# Reshaping a nanobody against an ABM domain protein

The target is an ABM domain-containing protein from an Acidimicrobiaceae bacterium. The site spans helical surfaces, neighbouring strands and a short loop, mixing hydrophobic and charged side chains.

Target sequence: MTKKIRFWAEYDVKPGCIDQLREVVQQQSRWAEDGEPGSLAMNWYLSPDGSRLYTFATEEDMDATWFHSKRWSENPFAEPFGELVETRRMCMYGPIDDKYKELMSKAGIEIEYFEWLTGFDRQTN

Starting nanobody: DVQLQASGGGSVQAGGSLRLSCVASQNLSEILVVGWYRQVPGSQRERVALIWAGFRLYAGSVEGRFTISRDNAKNSIYLQMNNLKPEDSAVYYCRAIDDDEYWGQGTQVTVSS

Backbone model:
């Protein structure tokens, strides 16, 4: 059974914003990489026509998830990013604690939650 | 417990500006969601603006005129209110959401036509 938490989000990219988007997304990815050792992966994927943006990220556990979520309040690139996209869907996968879910619900933030069924993560040195 | 102290309300003429401040008793970097709400007598509190993990959400009636910000180093939340209209008159409350929710005591904003 894994402790990892995964996050998926789907965004629509506003017209004419692709160059700014690439820069901002690179900046916030670096910002997370530099300051969030429990964030094991953060990857961003763009549709061929540039109109849709997806992110898939992995936190090592729920503590790392809380740390990332709270630290993101200090991310200087989050507001510029938000001006370039419209959020369509957010999903979280794994053993998300009830406190986190209750906080999101209380704040009116819609997230689809999925429990781990089975799988593996191949270990590397 | 988080204690919130709101200030900066007052009376202004339509078209004017005000800046609301809210000081928290503990480190805001530990608080995931912060925001400003407002209430006129006889109505429910309505969300004006909030910050969630760096994202800013605004009520449609204030978008482009109001700007919410947070300064974690000063444990403060701000609401810059420009081009104020009489319909913006209300008691404004800051809010923080973590394990529990916390409200400031409110500050009155009155906009005369």
């Amino acid at each position: 059974m894994t402790k990892k938490i995964r996050f998926w989000a789907e965004y629509d990219v506003k017209p004419g914003c692709i160059d700014q988007l690439r820069e901002v997304v690179q900046q916030q990815s670096r910002w997370a990489e530099d300051g969030e050792p429990g964030s094991l992966a953060m990857n961003w994927y763009l549709s061929p026509d540039g109109s849709r943006l997806y992110t898939f990220a992995t936190e090592e556990d729920m503590d790392a998830t809380w740390f990332h979520s709270k630290r993101w309040s200090e991310n200087p690139f989050a507001e510029p990013f938000g001006e370039l996209v419209e959020t369509r869907r957010m999903c979280m996968y794994g053993p998300i604690d009830d406190k986190y879910k209750e906080l999101m619900s209380k704040a009116g933030i819609e997230i689809e939650y999925f429990e781990w069924l089975t799988g593996f993560d191949r270990q590397t040195n | 417990d988080v204690q919130l102290q709101a200030s900066g309300g007052g009376s202004v003429q339509a078209g004017g500006s005000l800046r609301l401040s809210c000081v928290a008793s503990q480190n805001l970097s530990e608080i995931l969601v912060v925001g400003w709400y407002r209430q006129v007598p006889g109505s429910q509190r309505e969300r004006v603006a909030l910050i969630w993990a760096g994202f800013r959400l605004y009520a449609g009636s204030v978008e482009g005129r109001f700007t919410i910000s947070r300064d974690n180093a000063k444990n403060s939340i701000y609401l810059q209110m420009n081009n104020l209209k009489p319909e913006d008159s209300a008691v404004y409350y800051c809010r923080a959401i973590d394990d529990d929710e916390y409200w400031g005591q409110g500050t009155q904003v009155t906009v005369s036509s």

Numbering is sequential along each chain, without antibody conventions. All structures and outcomes come from computer predictions, not measurements. Each variant alters the binder and is compared with the template, the best design so far.

## 1. Position 99

What does Asp99→Gly do in CDR3?

Predicted binding is about unchanged, so the template stays. Aspartate forms a salt bridge with the target's Lys99, while glycine only grazes its Leu103. That bridge seems dispensable here.

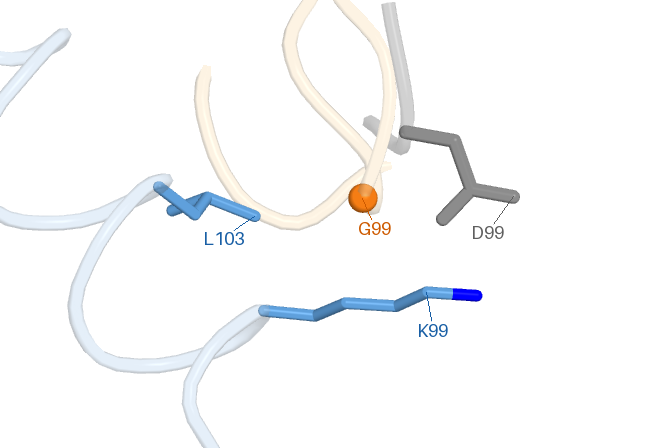
Asp99→Gly beside target Lys99 and Leu103, with the old side chain gray, the new one orange and target residues blue. Here and below, any dashes link polar atoms that lie close in one sampled model; some don't hold up in repeat predictions, and the text doesn't count them.

## 2. Position 54

How does Gly54→Phe fare in CDR2?

It is expected to hurt and is discarded. Glycine lies just within reach of target Trp72 and Ala78, and the variant cannot be placed reliably. The ring may lack room, or the loop may need glycine's flexibility.

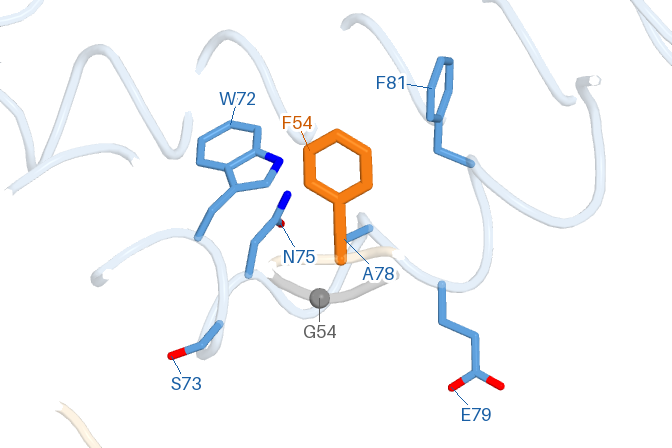
Gly54→Phe laid onto the template's pose, near target Trp72, Ala78 and Glu79.

## 3. Position 97

What follows from Ile97→Leu in CDR3?

The variant is predicted to bind more tightly and becomes the template. Leucine keeps isoleucine's contacts with target Lys106 and Ala107 and adds Leu103. Branching farther from the backbone may suit this helix face better.

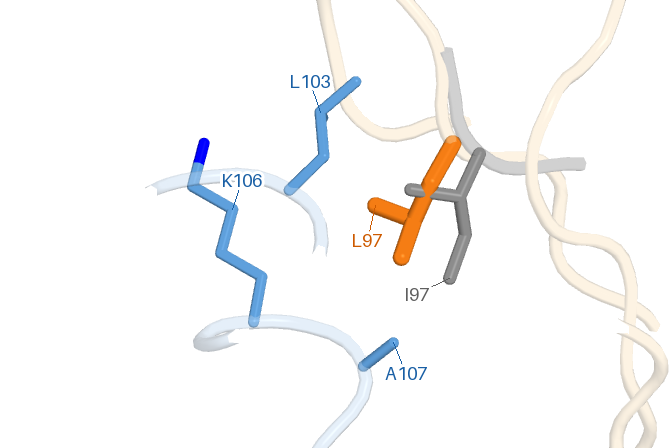
Ile97→Leu with target Leu103, Lys106 and Ala107.

## 4. Positions 50 and 53

What happens with Leu50→Phe and Ala53→Leu in CDR2?

The pair is expected to reduce affinity and is dropped. Phe50 retains target Ile109 but loses Ala107, while Leu53 meets the same target residues as alanine, Ser69 and Trp72. The added bulk finds no new partners, though either replacement could be responsible.

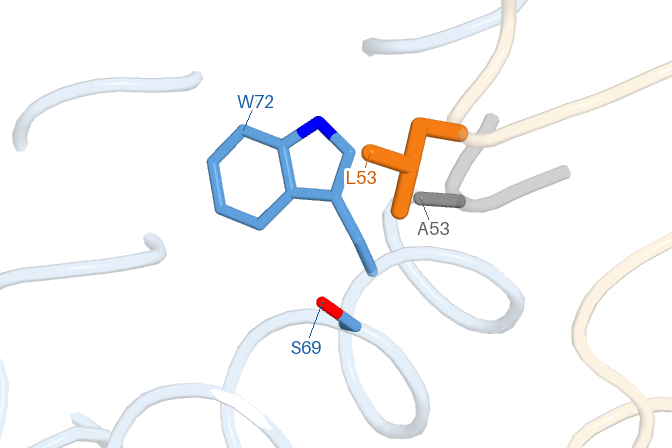
Ala53→Leu with target Ser69 and Trp72.

## 5. Positions 30 and 33

How do Glu30→Gly and Val33→Ile affect CDR1?

Predicted binding is improved, and both enter the template. The backbone hydrogen bond from position 30 moves from target Lys70 to Ser73. Ile33 keeps valine's contact with target Ala107 and also reaches Ile109. A more flexible loop and fuller hydrophobic packing are both plausible causes.

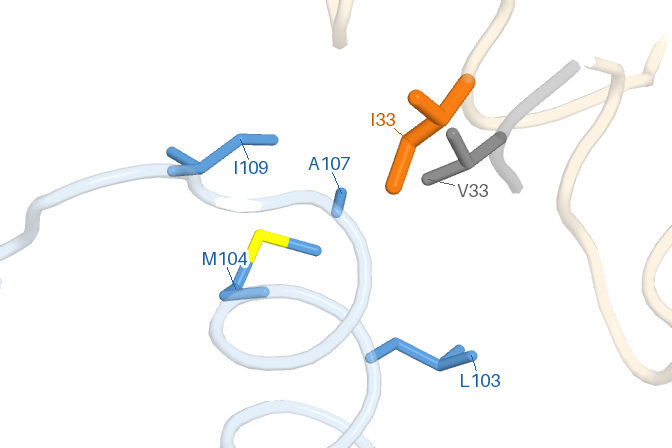
Val33→Ile with target Leu103, Met104, Ala107 and Ile109.

## 6. Position 98

What is the effect of Asp98→Ile in CDR3?

It is predicted to be harmful, so aspartate stays. A salt bridge with target Lys70 gives way to glancing contact with Lys70 and Leu103. Isoleucine probably offers too little packing to repay the lost charge pairing.

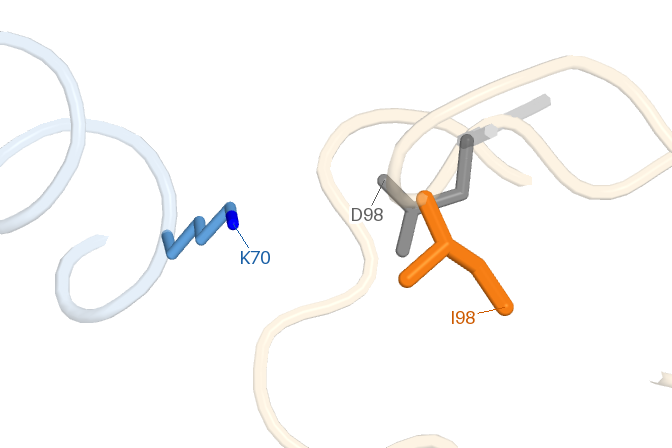
Asp98→Ile beside target Lys70.

## 7. Positions 51 and 56

What do Ile51→Val and Arg56→Ile do in CDR2?

Together they are predicted to be harmless, but are not adopted. Position 51 loses a marginal contact with target Glu79. Ile56 still rests against Glu79, without arginine's salt bridge, backbone hydrogen bond or contact with target Gly82. A new hydrogen bond from binder Trp52 to target Tyr100 may partly compensate.

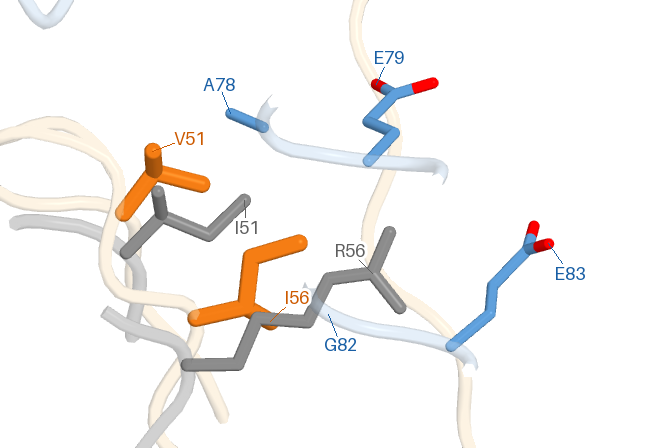
Arg56→Ile and Ile51→Val near target Ala78, Glu79 and Gly82.

## 8. Positions 53 and 99

How does Ala53→Gln in CDR2 fare with Asp99→Glu in CDR3?

Predicted binding is essentially unchanged, and the template stands. Position 53 exchanges target Ser69 for Trp72. The longer Glu99 moves its salt bridge from target Lys99 to Lys70, lies against Trp66 and Lys99, and gains a backbone hydrogen bond to that Lys99. These additions bring no net gain, possibly because the replacements offset each other.

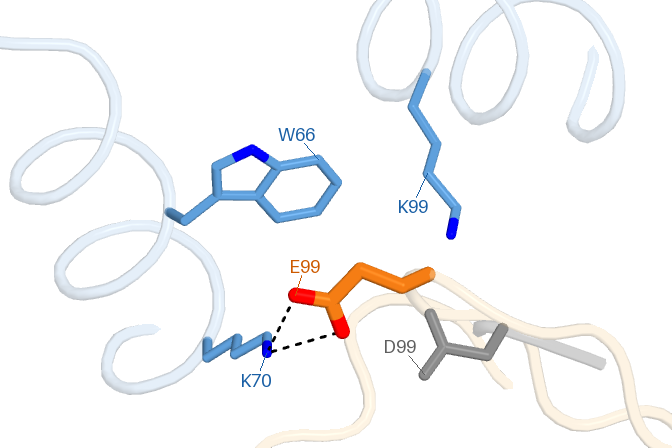
Asp99→Glu with target Trp66, Lys70 and Lys99.

## 9. Position 99

What about Asp99→Leu?

This variant is predicted to bind more weakly and is set aside. Leucine gives up the bridge to target Lys99 and only brushes that residue and Trp66. Glycine lost the bridge harmlessly in an earlier template, so the cost may come from placing hydrophobic bulk near lysines.

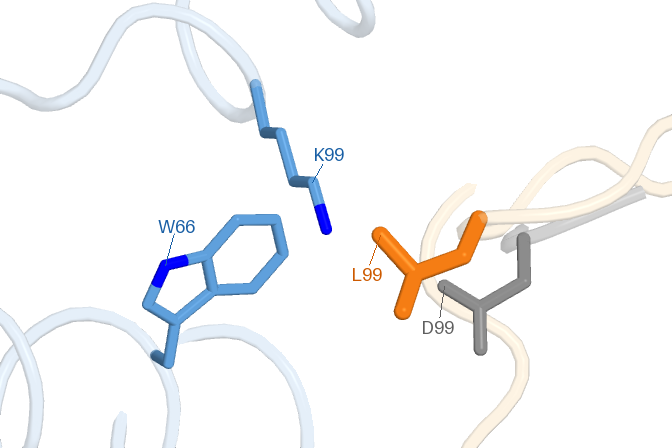
Asp99→Leu with target Trp66 and Lys99.

## 10. Positions 57 and 101

What comes of Leu57→Asn in CDR2 with Glu101→Gln in CDR3?

Predicted binding is sharply reduced, and neither is kept. Leu57 covers target Thr87, Met90 and Ile109, whereas Glu101 only skims target Lys106. Neither new residue holds a lasting contact. Losing leucine's hydrophobic packing is the likelier cause, but the pair cannot establish that.

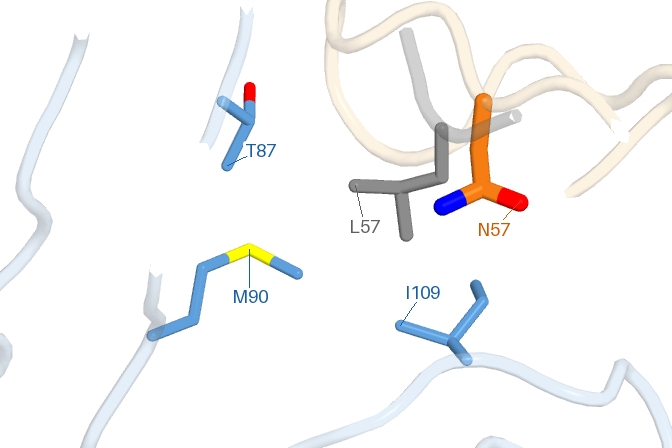
Leu57→Asn with target Thr87, Met90 and Ile109.

## 11. Position 32

What does Leu32→Ile do in CDR1?

It is expected to enhance affinity and joins the template. Isoleucine preserves contacts with target Ser69, Lys70 and Leu103 and adds Trp66. Binder Ile33 now reaches Leu103 too, and other contacts shift. The different branching seems to fit better between these helices.

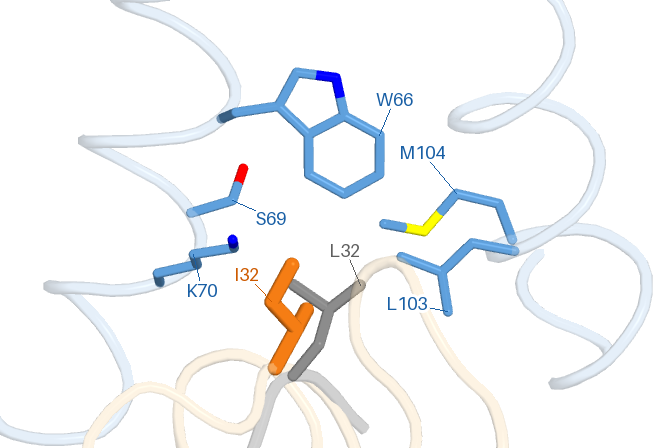
Leu32→Ile with target Trp66, Ser69, Lys70 and Leu103.

## 12. Position 51

How does Ile51→Arg fare in CDR2?

It is expected to hurt, so isoleucine remains. Arginine forms a salt bridge with target Glu79, where isoleucine has no stable contact. However, binder Phe55 loses target Phe81, Gly82 and Val85. The new bridge may come at the price of more valuable packing.

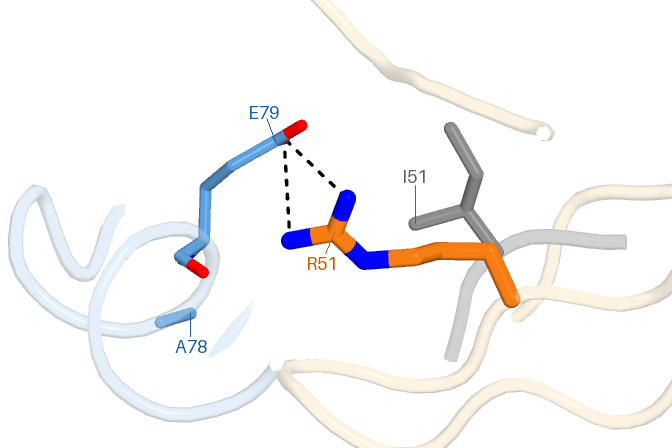
Ile51→Arg with target Ala78 and Glu79.

## 13. Positions 97 and 99

What results from Leu97→Phe and Asp99→Trp?

The variant is predicted to bind more weakly and is passed over. Phe97, like leucine in this template, contacts only target Leu103. Asp99 by now touches target Trp66 and Lys99 and pairs with Lys70. Tryptophan keeps the first two but loses the bridge. That loss, or crowding by either ring, may explain the result.

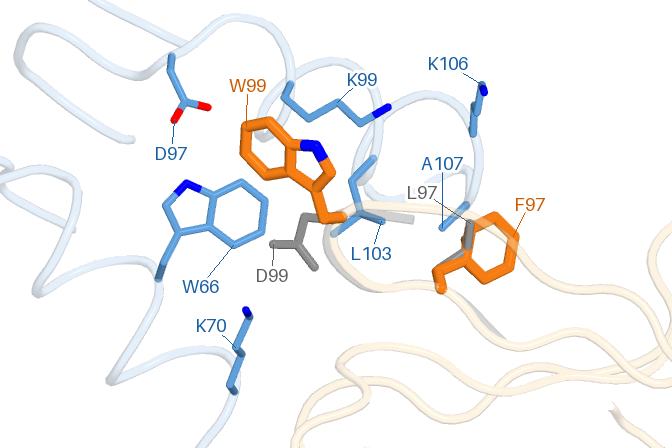
Asp99→Trp and Leu97→Phe with target Trp66, Lys70, Lys99 and Leu103.

## 14. Positions 57 and 95

What do Leu57→Phe in CDR2 and Arg95→Phe in CDR3 do?

They are expected to reduce affinity, leaving the template as it is. Neither ring engages the target consistently. Position 57 loses what is now a faint contact with target Ile109. Position 95 loses a hydrogen bond to the backbone of target Lys106, which phenylalanine's side chain cannot make. Either loss could matter.

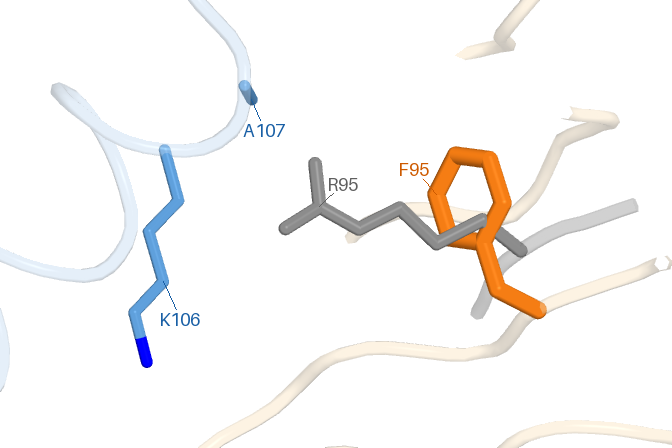
Arg95→Phe with target Lys106 and Ala107.

## 15. Positions 97 and 99

How do Leu97→Met and Asp99→Glu fare together?

The pair is predicted to be helpful and is carried forward. Flexible methionine keeps target Leu103 and regains Ala107. Glutamate retains target Trp66 and the Lys70 bridge but lets go of the target's Lys99. Better packing at 97 could explain the gain, although neither replacement is tested alone.

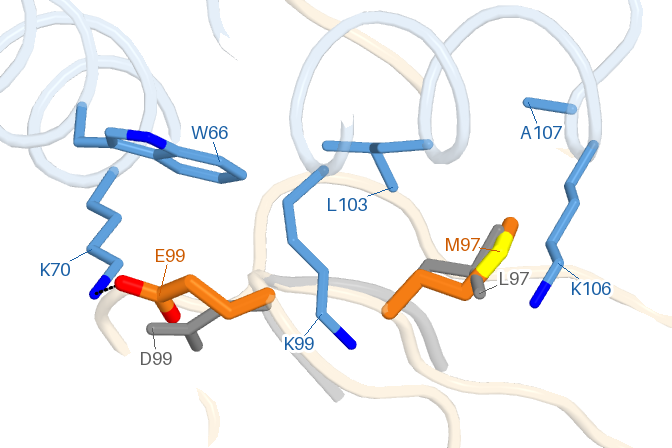
Asp99→Glu and Leu97→Met with target Trp66, Lys70, Leu103 and Ala107.

## 16. Positions 52 and 99

What follows from Trp52→Tyr in CDR2 with Glu99→Thr in CDR3?

Predicted binding is reduced, and both are left out. Tyrosine keeps tryptophan's contacts with target Met90, Met104 and Ile109, reaches Ile111 and hydrogen-bonds to Tyr100. Threonine loses target Trp66 and the Lys70 bridge. That loss may outweigh tyrosine's additions, or the smaller ring may itself fit less well.

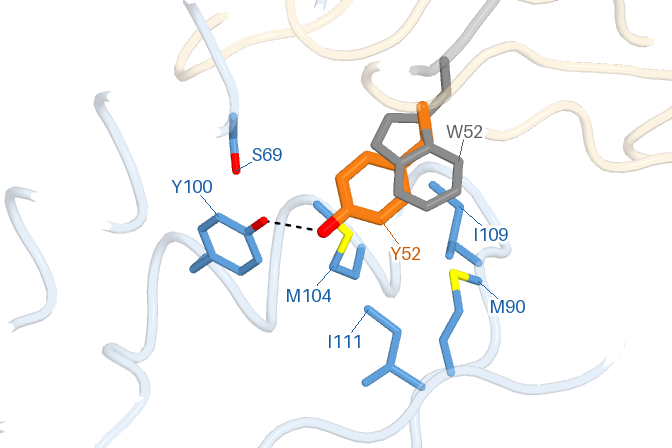
Trp52→Tyr with target Met90, Tyr100, Met104, Ile109 and Ile111.

## What this target wants

The best design is variant 15, carrying Glu30→Gly, Leu32→Ile, Val33→Ile, Ile97→Met and Asp99→Glu. It is predicted to bind much more tightly than the starting nanobody, with a confidently modelled interface.

Final sequence: DVQLQASGGGSVQAGGSLRLSCVASQNLSGIIIVGWYRQVPGSQRERVALIWAGFRLYAGSVEGRFTISRDNAKNSIYLQMNNLKPEDSAVYYCRAMDEDEYWGQGTQVTVSS

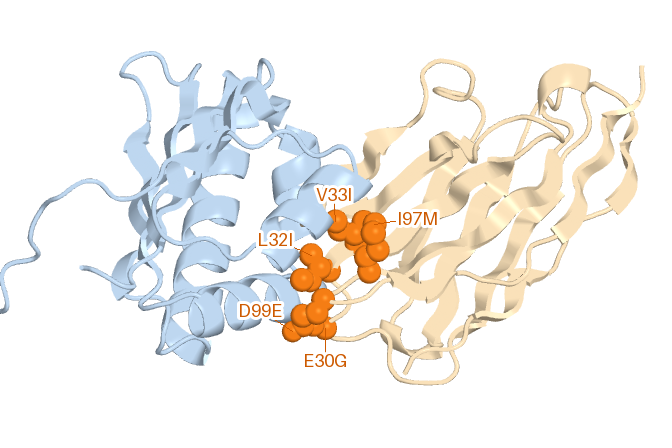
The final complex, with the target pale blue, the binder pale orange and side chains that differ from the start as orange spheres.

The predictions favor medium-sized hydrophobic side chains over the target's Leu103, Ala107 and Ile109: binder Ile32, Ile33, Leu50 and Met97, with Ile32 also reaching target Trp66. Binder Trp52 covers target Met90, Met104 and Ile109, while Phe55 lies against target Phe81, Gly82 and Val85.

Around this core, the predicted interface uses acidic CDR3 residues: Glu99, Asp100 and Glu101 pair with target Lys70, Lys99 and Lys106, respectively. Binder Ser29 and Gly30 hydrogen-bond to target Glu74 and Ser73, and Arg47, Asn72 and Arg95 to the target's backbone. The bridge from binder Arg56 to target Glu79 appears dispensable.

The predictions also favor keeping binder Gly54, Asp98 and, less certainly, Leu57. They disfavor phenylalanine at 54, isoleucine at 98, leucine at 99 and arginine at 51. Every variant that introduces an aromatic ring fares worse, though mostly alongside a second replacement, so modest changes in shape look more promising than added bulk.